The target was a DUF4823 domain-containing protein from Aliarcobacter cryaerophilus, and the binder was a 67-residue miniprotein with two helices.

Target sequence: MRTLLLTILTIFIFTGCYFEKHNVEKSKDHTYLPLKEKEKIFISLPDDGQYGNINYKNSGFEVANSIKINVFQYSKDIEIGQKVLTLDEAISYAKSISASYLYYPTILHWEDRNTAWSGVPDKVNINISVIDVLLNKEVSSIDIKSNSSYWTLSNASPKELIDEPISKYINTLYNKQ

Starting binder: NEENERALREIEDLLEKAARAYQRYLYYKNNPGSSEAEIEEAYREYEYYYERAQRARRRLQRRLQQQ

Predicted structure:
């Protein structure tokens, strides 16, 4: 039993490192149940990202919108919050509109290069918590750490760094393996 | 209130049973030695408990909207 538990923990750590090119993901699944499609969804608006003295206007909306775009194939009834709320406020609002699930993203790090020739890679670190609104329980969460790489000669923006890992995560929420 | 808490616990209990059945479904589905009957039975059990949980959820939501 302890050996199996240790093996499972090791596998989760390695999965978190799988996205070497631009992404490192670590997720938690508390229910092991697929999310129900065609439910009403509320997506909270996170605070915009910061790096040093720079505030990246609209980065919060870009994260929320990336979630919306990827949820849309599973549910059409989606609302993005119009102001930044605490988790408790977001849960209360989600209840008031009869949403079934709340996506509560947080931007932990957002580093956007000023120019392509600056030599500083783009870096993003976000957390997404998915909550069953009626039960007031987190059903899943993910930490996403994404970097652009000098080696690819790619001019990836922070938005491009988040779309793929968010897409993969949301597909996993609806399609368990 | 006490009635609402009991309803939430019932929903959670039904979802836990659904999750256990779903885990068995995945185990059988991914195991070459499993029969189609085992896979189908596990999936039906998941659906049974999940639909019961959803009905209990709708009852509670309706009650909360009236109050």
């Amino acid at each position: 039993m302890r050996t199996l538990l240790l093996t499972i923990l090791t596998i989760f750590i390695f999965t978190g490192c799988y996205f070497e090119k631009h992404n490192v993901e670590k997720s938690k699944d508390h229910t092991y149940l697929p999310l129900k499609e065609k439910e009403k969804i509320f997506i909270s608006l996170p605070d915009d990202g910061q790096y040093g003295n720079i505030n990246y206007k609209n980065s919060g909306f870009e994260v929320a919108n990336s979630i919306k775009i990827n949820v849309f194939q599973y549910s059409k009834d989606i609302e993005i919050g119009q102001k930044v709320l605490t988790l408790d406020e977001a849960i209360s609002y989600a209840k008031s509109i009869s949403a079934s699930y709340l996506y509560y993203p947080t931007i932990l790090h957002w580093e956007d290069r000023n120019t392509a020739w600056s030599g500083v890679p783009d870096k993003v670190n976000i957390n997404i918590s998915v909550i069953d609104v009626l039960l007031n329980k987190e059903v899943s969460s993910i930490d996403i750490k994404s970097n652009s790489s000098y080696w690819t000669l790619s001019n990836a923006s922070p938005k491009e760094l988040i779309d793929e890992p968010i897409s993969k995560y949301i597909n996993t929420l609806y399609n368990k393996q | 209130n006490e009635e609402n808490e009991r309803a939430l616990r019932e929903i959670e209990d039904l979802l836990e049973k659904a999750a256990r059945a779903y885990q068995r479904y995945l185990y059988y589905k991914n195991n070459p030695g499993s029969s189609e009957a085992e896979i189908e039975e596990a999936y039906r059990e998941y659906e049974y408990y999940y639909e019961r949980a959803q009905r209990a959820r709708r009852r509670l939501q309706r009650r909360l909207q009236q109050q």

The site combined a target loop bearing Tyr32, Leu33, Pro34 and Lys36, a leucine pair (Leu134 and Leu135) flanked by Asp132 and Lys137, and the terminal Lys176 and Gln177. All structures were computed, and every statement about binding is a prediction from a modeled interface rather than a measurement.

## Round 1

The E12K+Y22R+E51W+R57M variant was predicted to bind far less strongly than the starting design, and it had no reliable pose. Binder Glu12 and Arg57 had formed salt bridges with target Lys137 and Asp132, while Tyr22 had rested against target Pro34 and Lys176. Removing both charge pairs was a plausible cause, though the mutations could not be judged separately.

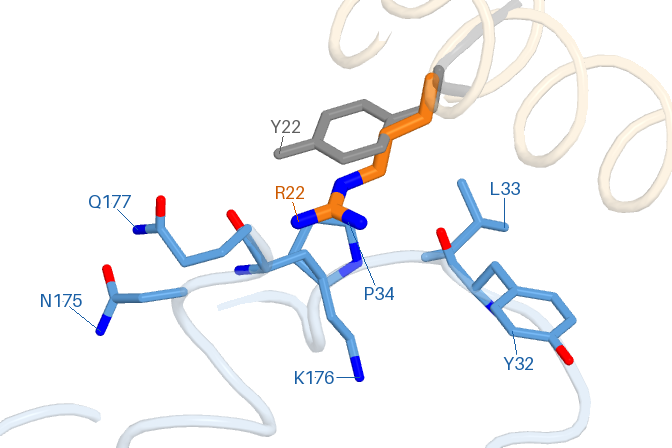
Y22R overlaid on the earlier pose near target Pro34 and Lys176, with the old side chain gray, the new one orange and target residues blue. The close-ups each come from a single predicted structure, whose polar contacts are dashed; the text follows the consensus of the predictions, so the two can differ.

## Round 2

L15F+Q23N yielded a binder predicted to grip much less firmly, again without a trustworthy placement. On the first helix, Leu15 had packed against target Leu33, and Gln23 against target Tyr32. The aromatic ring may have been too bulky, or the shorter amide unable to reach.

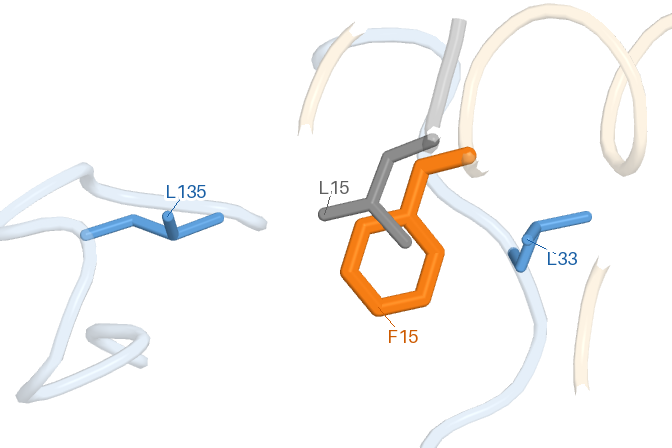
L15F beside target Leu33 and Leu135.

## Round 3

E12Q+Y50Q+R57H was predicted to underperform the starting design badly, and its position on the target was uncertain. Glutamine and histidine were poor stand-ins for the charges that had paired with target Lys137 and Asp132, and the binder also gave up the Tyr50 ring that had lain against target Lys36.

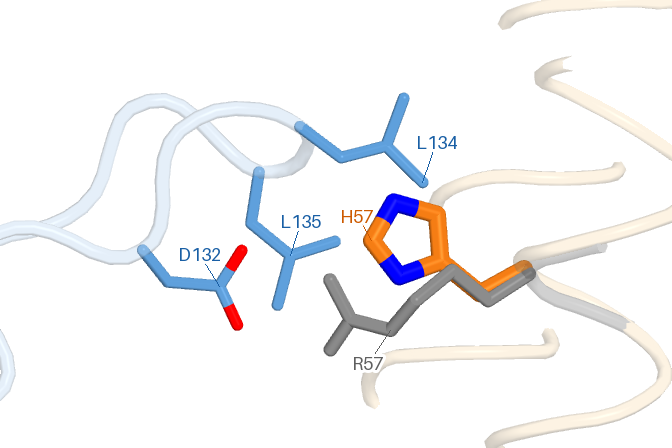
R57H overlaid on the earlier pose, with target Asp132, Leu134 and Leu135.

## Round 4

After L8F+L26F+N30Q+Q54E, the binder showed a loss in predicted affinity. Phe8 added target Leu134 to the old Leu135 contact, Phe26 stayed against target Lys176 and Gln177, and Gln30 lost a faint touch on the latter. Glu54 gained a salt bridge to target Lys36, but binder Arg58 now sat near that same positive charge, and Glu12 stopped packing on target Leu135. These costs may have outweighed the gains.

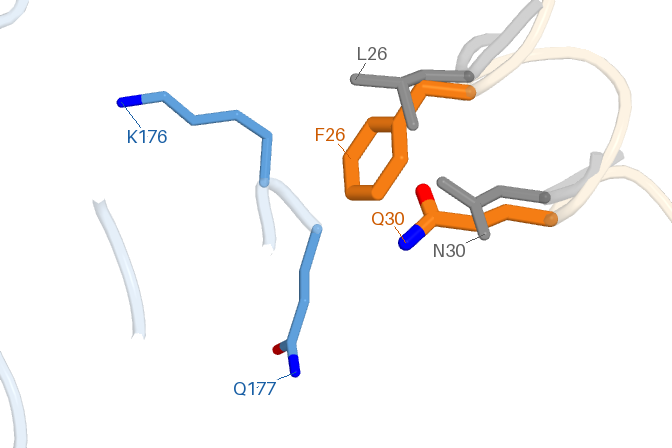
L26F and N30Q near target Lys176 and Gln177.

## Round 5

The L26Q+Q54Y variant was predicted to bind more strongly, and it became the working design. Where Leu26 had only packed, Gln26 hydrogen-bonded to the backbone of target Lys176 and Gln177, a natural fit for an exposed chain end. On the second helix, Gln54 had merely grazed target Glu39, whereas Tyr54 lay against Lys36 and Glu39 and hydrogen-bonded to target Tyr101. Binder Ala18 and Tyr50 also picked up target Leu33, although Ile11 left Leu135. Either mutation could have supplied the gain.

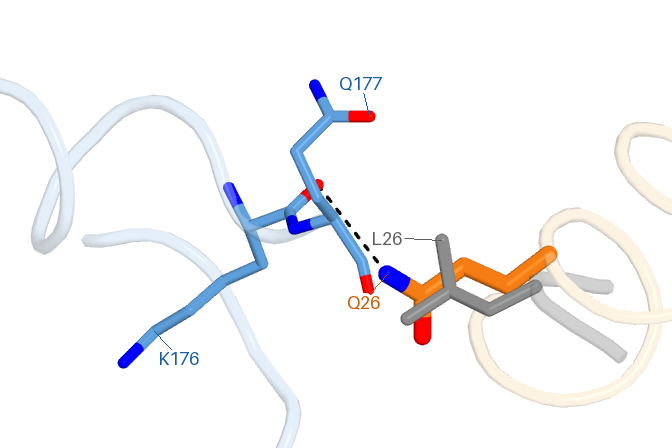
L26Q with target Lys176 and Gln177.

## Round 6

L8M+R57D+L60A gave a binder expected to hold far less firmly than the working design, with no dependable pose. All three original side chains had packed against target Leu134. Alanine offered less surface to that leucine, and Asp57 put a negative charge where arginine had paired with target Asp132, which was likely repulsive.

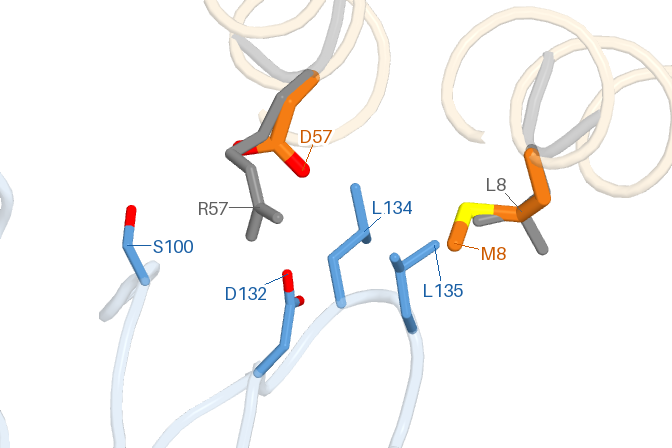
R57D and L8M overlaid on the earlier pose near target Asp132, Leu134 and Leu135.

## Round 7

Y46E+E51A fell far short of the working design in predicted binding and could not be placed reliably. Binder Tyr46 had covered target Leu33 and Pro34, a nonpolar surface ill suited to a carboxylate. Alanine also removed the salt bridge that Glu51 made to target Lys36 in the working design.

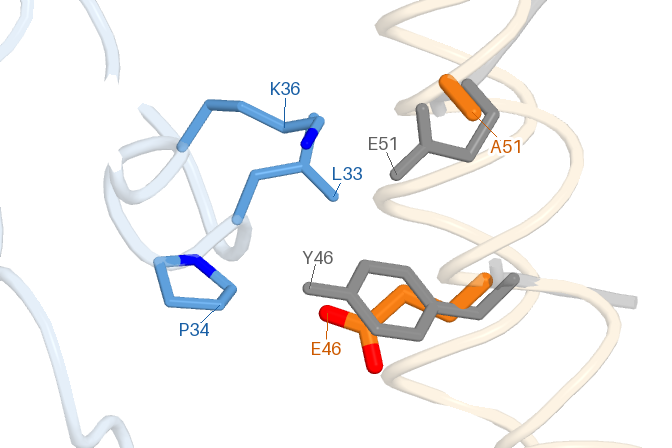
Y46E and E51A overlaid on the earlier pose, with target Leu33, Pro34 and Lys36.

## Round 8

After A18N+E51N+L64R, modeled affinity dropped and the binder adopted a different pose. Ala18 had packed against target Leu33, but Asn18 only brushed Pro34. Asn51 made a hydrogen bond to target Lys36 in place of the salt bridge, and Arg64 lost leucine's marginal contact with target Leu134. The shift made individual effects hard to read.

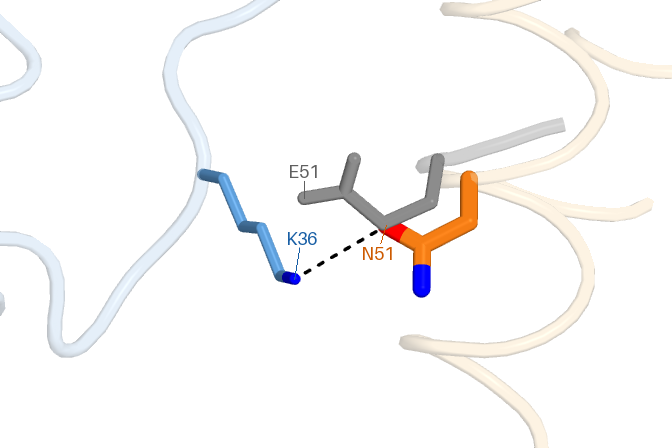
E51N and target Lys36, with the old binder overlaid on the new pose.

## Round 9

The Y22R+E51I+Y54H+Q61R variant was expected to bind much less strongly. Arg22 kept tyrosine's packing and hydrogen-bonded to the backbone of target Tyr32 and Lys176, while Arg61, replacing a loosely engaged glutamine, reached target Glu39 and Ser100. However, Ile51 lost the salt bridge to target Lys36, and His54 kept that lysine but let go of Glu39 and Tyr101. Binder Glu12 and Gln26 also shed contacts. The new polar interactions apparently did not make up for these losses.

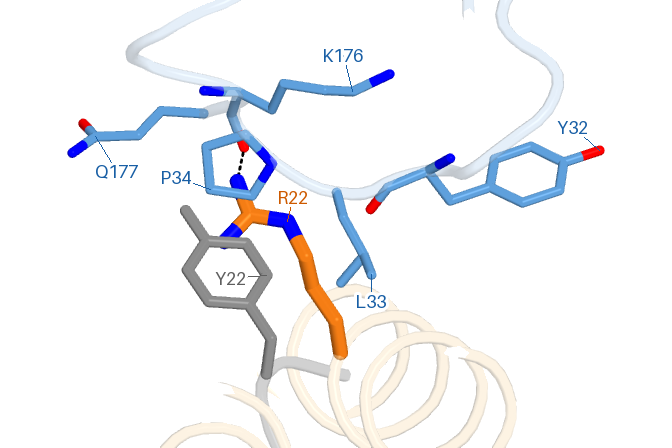
Y22R among target Tyr32, Leu33, Pro34 and Lys176.

## Round 10

Y22F+R57M produced a binder predicted to grip far less firmly, with no convincing pose. Phenylalanine retained the ring that had packed against target Pro34 and Lys176, whereas methionine could not replace arginine's salt bridge to target Asp132. Chemistry made R57M the likelier cause.

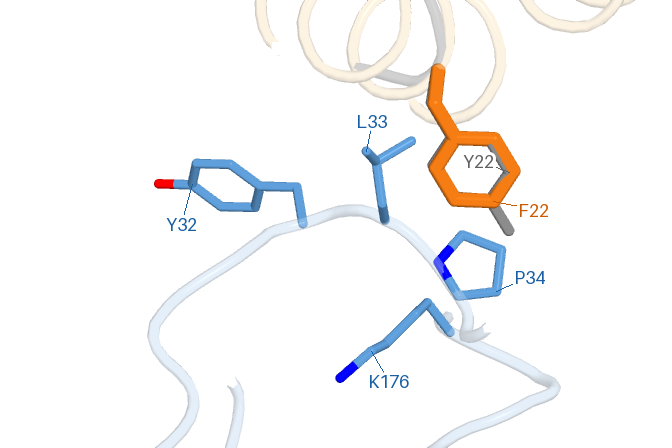
Y22F overlaid on the earlier pose near target Pro34 and Lys176.

## Round 11

L8K+Y50A+Y54Q was predicted to perform about like the working design, and was not kept. Position 8 moved from target Leu134 to Leu135, which binder Ile11 also regained. Ala50 gave up tyrosine's contacts with target Leu33, Pro34 and Lys36, Gln54 only skimmed target Lys36 and Glu39, and binder Arg58 lost its salt bridge to Glu39. The contacts did not readily explain why so much could go at so little cost.

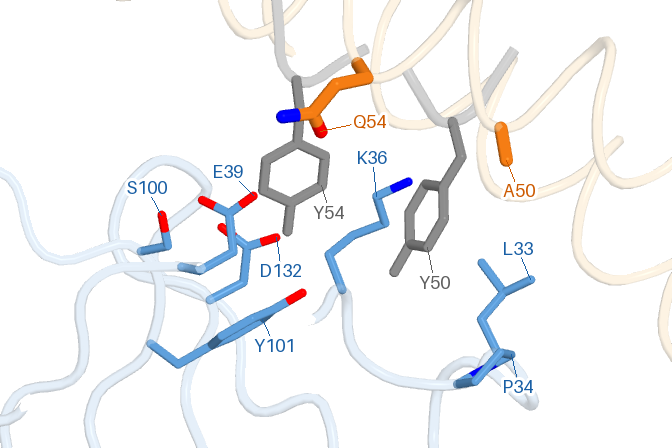
Y54Q and Y50A near target Leu33, Lys36, Glu39 and Tyr101.

## Round 12

After L8K+Y50N+A56V, the binder gained predicted affinity and became the working design. Lys8 and Ile11 again packed against target Leu135, the lysine presumably using its aliphatic stem. Asn50 barely reached target Leu33 and Lys36, and Val56, like the alanine before it, made no consistent contact. Retaining binder Tyr54 may have distinguished this variant from the previous one, but positions 50 and 56 differed too.

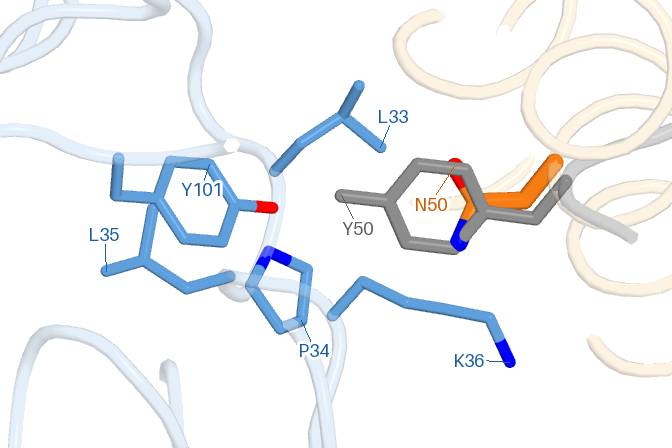
Y50N beside target Leu33, Pro34 and Lys36.

## Round 13

The K8R+Q26N+Y46D+Q61L variant was predicted to bind far more weakly, and no reliable pose emerged. Binder Tyr46 again gave way to an acid over target Leu33 and Pro34, and Asn26 may have been too short to reach the backbone of target Gln177. Arg8 altered a contact with target Leu135, while Leu61 put a nonpolar group near target Ser98 and Ser100.

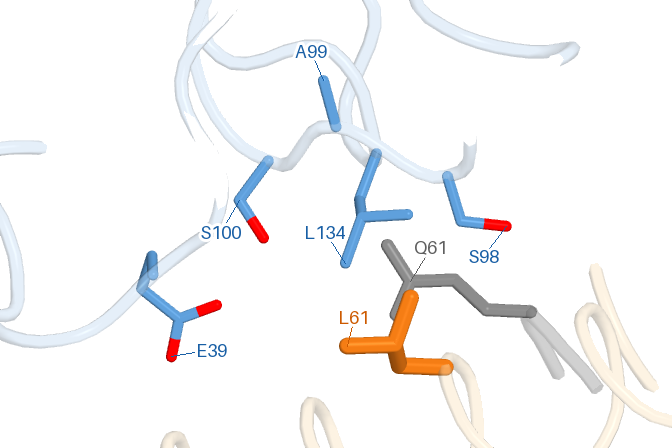
Q61L near target Ser98, Ala99, Ser100 and Leu134.

## Round 14

Y22F+E36D+Y54F+L60V yielded a binder predicted to grip more firmly, and it became the working design. Both phenylalanines kept their packing but gave up hydrogen bonds, Phe22 to the backbone of target Lys176 and Phe54 to target Tyr101. Val60 still met target Leu134, and binder position 36 stayed off the interface. Binder Lys8, Gln26 and Gln61 gained packing on target Leu134, Gln177 and Ser98, respectively, perhaps reflecting a closer fit. That Y22F was tolerated here strengthened the case against R57M in round 10.

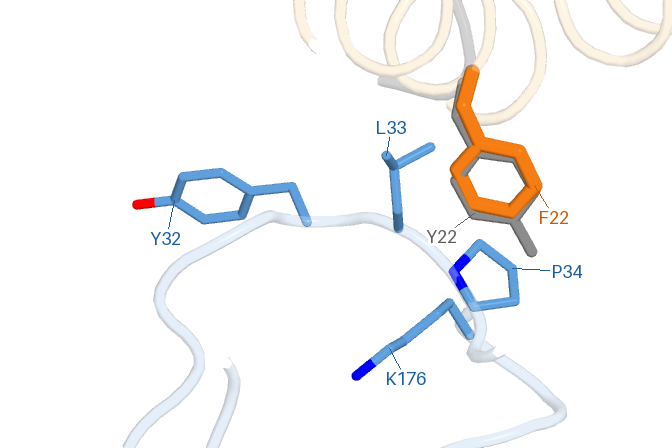
Y22F with target Pro34 and Lys176.

## Round 15

K29R+R58Q+Q61N was predicted to underperform the working design. Arg29 hydrogen-bonded to target Gln177, which lysine had hardly reached, but Gln58 lost the salt bridge to target Glu39. The shorter Asn61 still touched target Ser98 but lost glutamine's hydrogen bonds to its backbone and to Ser100, and binder Leu64 left target Lys95. Those losses along the second helix likely dominated.

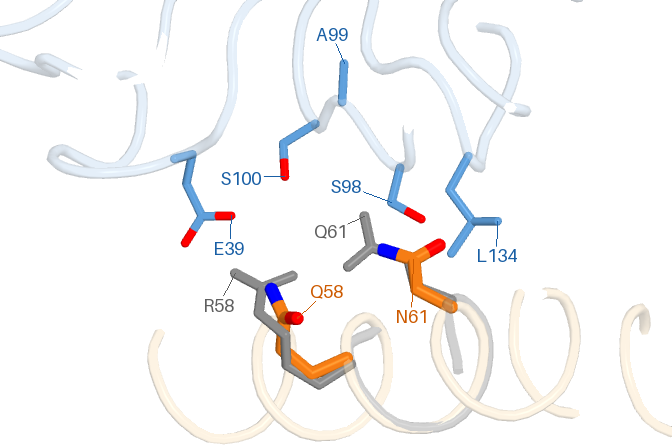
Q61N and R58Q near target Glu39, Ser98 and Ser100.

## The final design

The best design came from round 14 and carried L8K+Y22F+L26Q+E36D+Y50N+Q54F+A56V+L60V. It had a confidently modeled interface and was predicted to bind far better than the starting design.

Final binder: NEENERAKREIEDLLEKAARAFQRYQYYKNNPGSSDAEIEEAYREYEYYNERAFRVRRRVQRRLQQQ

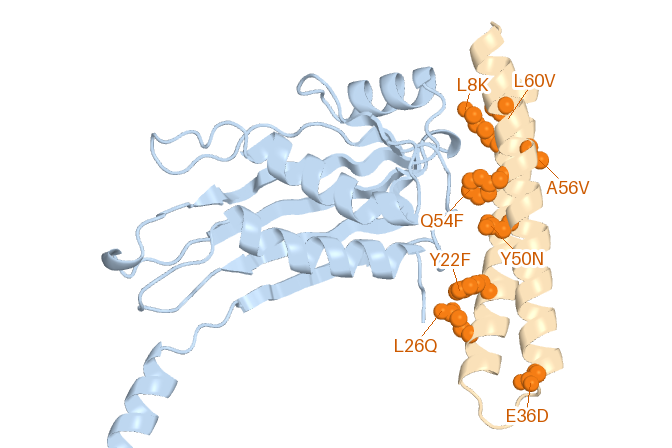
The final complex, with the target pale blue, the binder pale orange and side chains changed from the start as orange spheres.

The predictions favored nonpolar cover for the target's leucines: binder Leu15, Ala18, Ala19 and Tyr46 around Leu33, and Ile11, Val60 and the stem of Lys8 at Leu134 and Leu135. They also favored aromatic rings at binder positions 22 and 54, against target Pro34 and Lys176 and target Lys36 and Glu39, respectively. Neither ring needed a hydroxyl, and position 50 needed no ring at all.

Around this packing, the favored binder paired Arg57 with target Asp132, Glu12 with Lys137, Glu51 with Lys36 and Arg58 with Glu39. Glutamines at binder positions 26 and 61 reached the target's terminal backbone and its Ser98 and Ser100. The predictions argued against replacing Arg57, Glu12 or Glu51, putting an acid at position 46, or shortening those glutamines, although each of these changes was tested only alongside other mutations.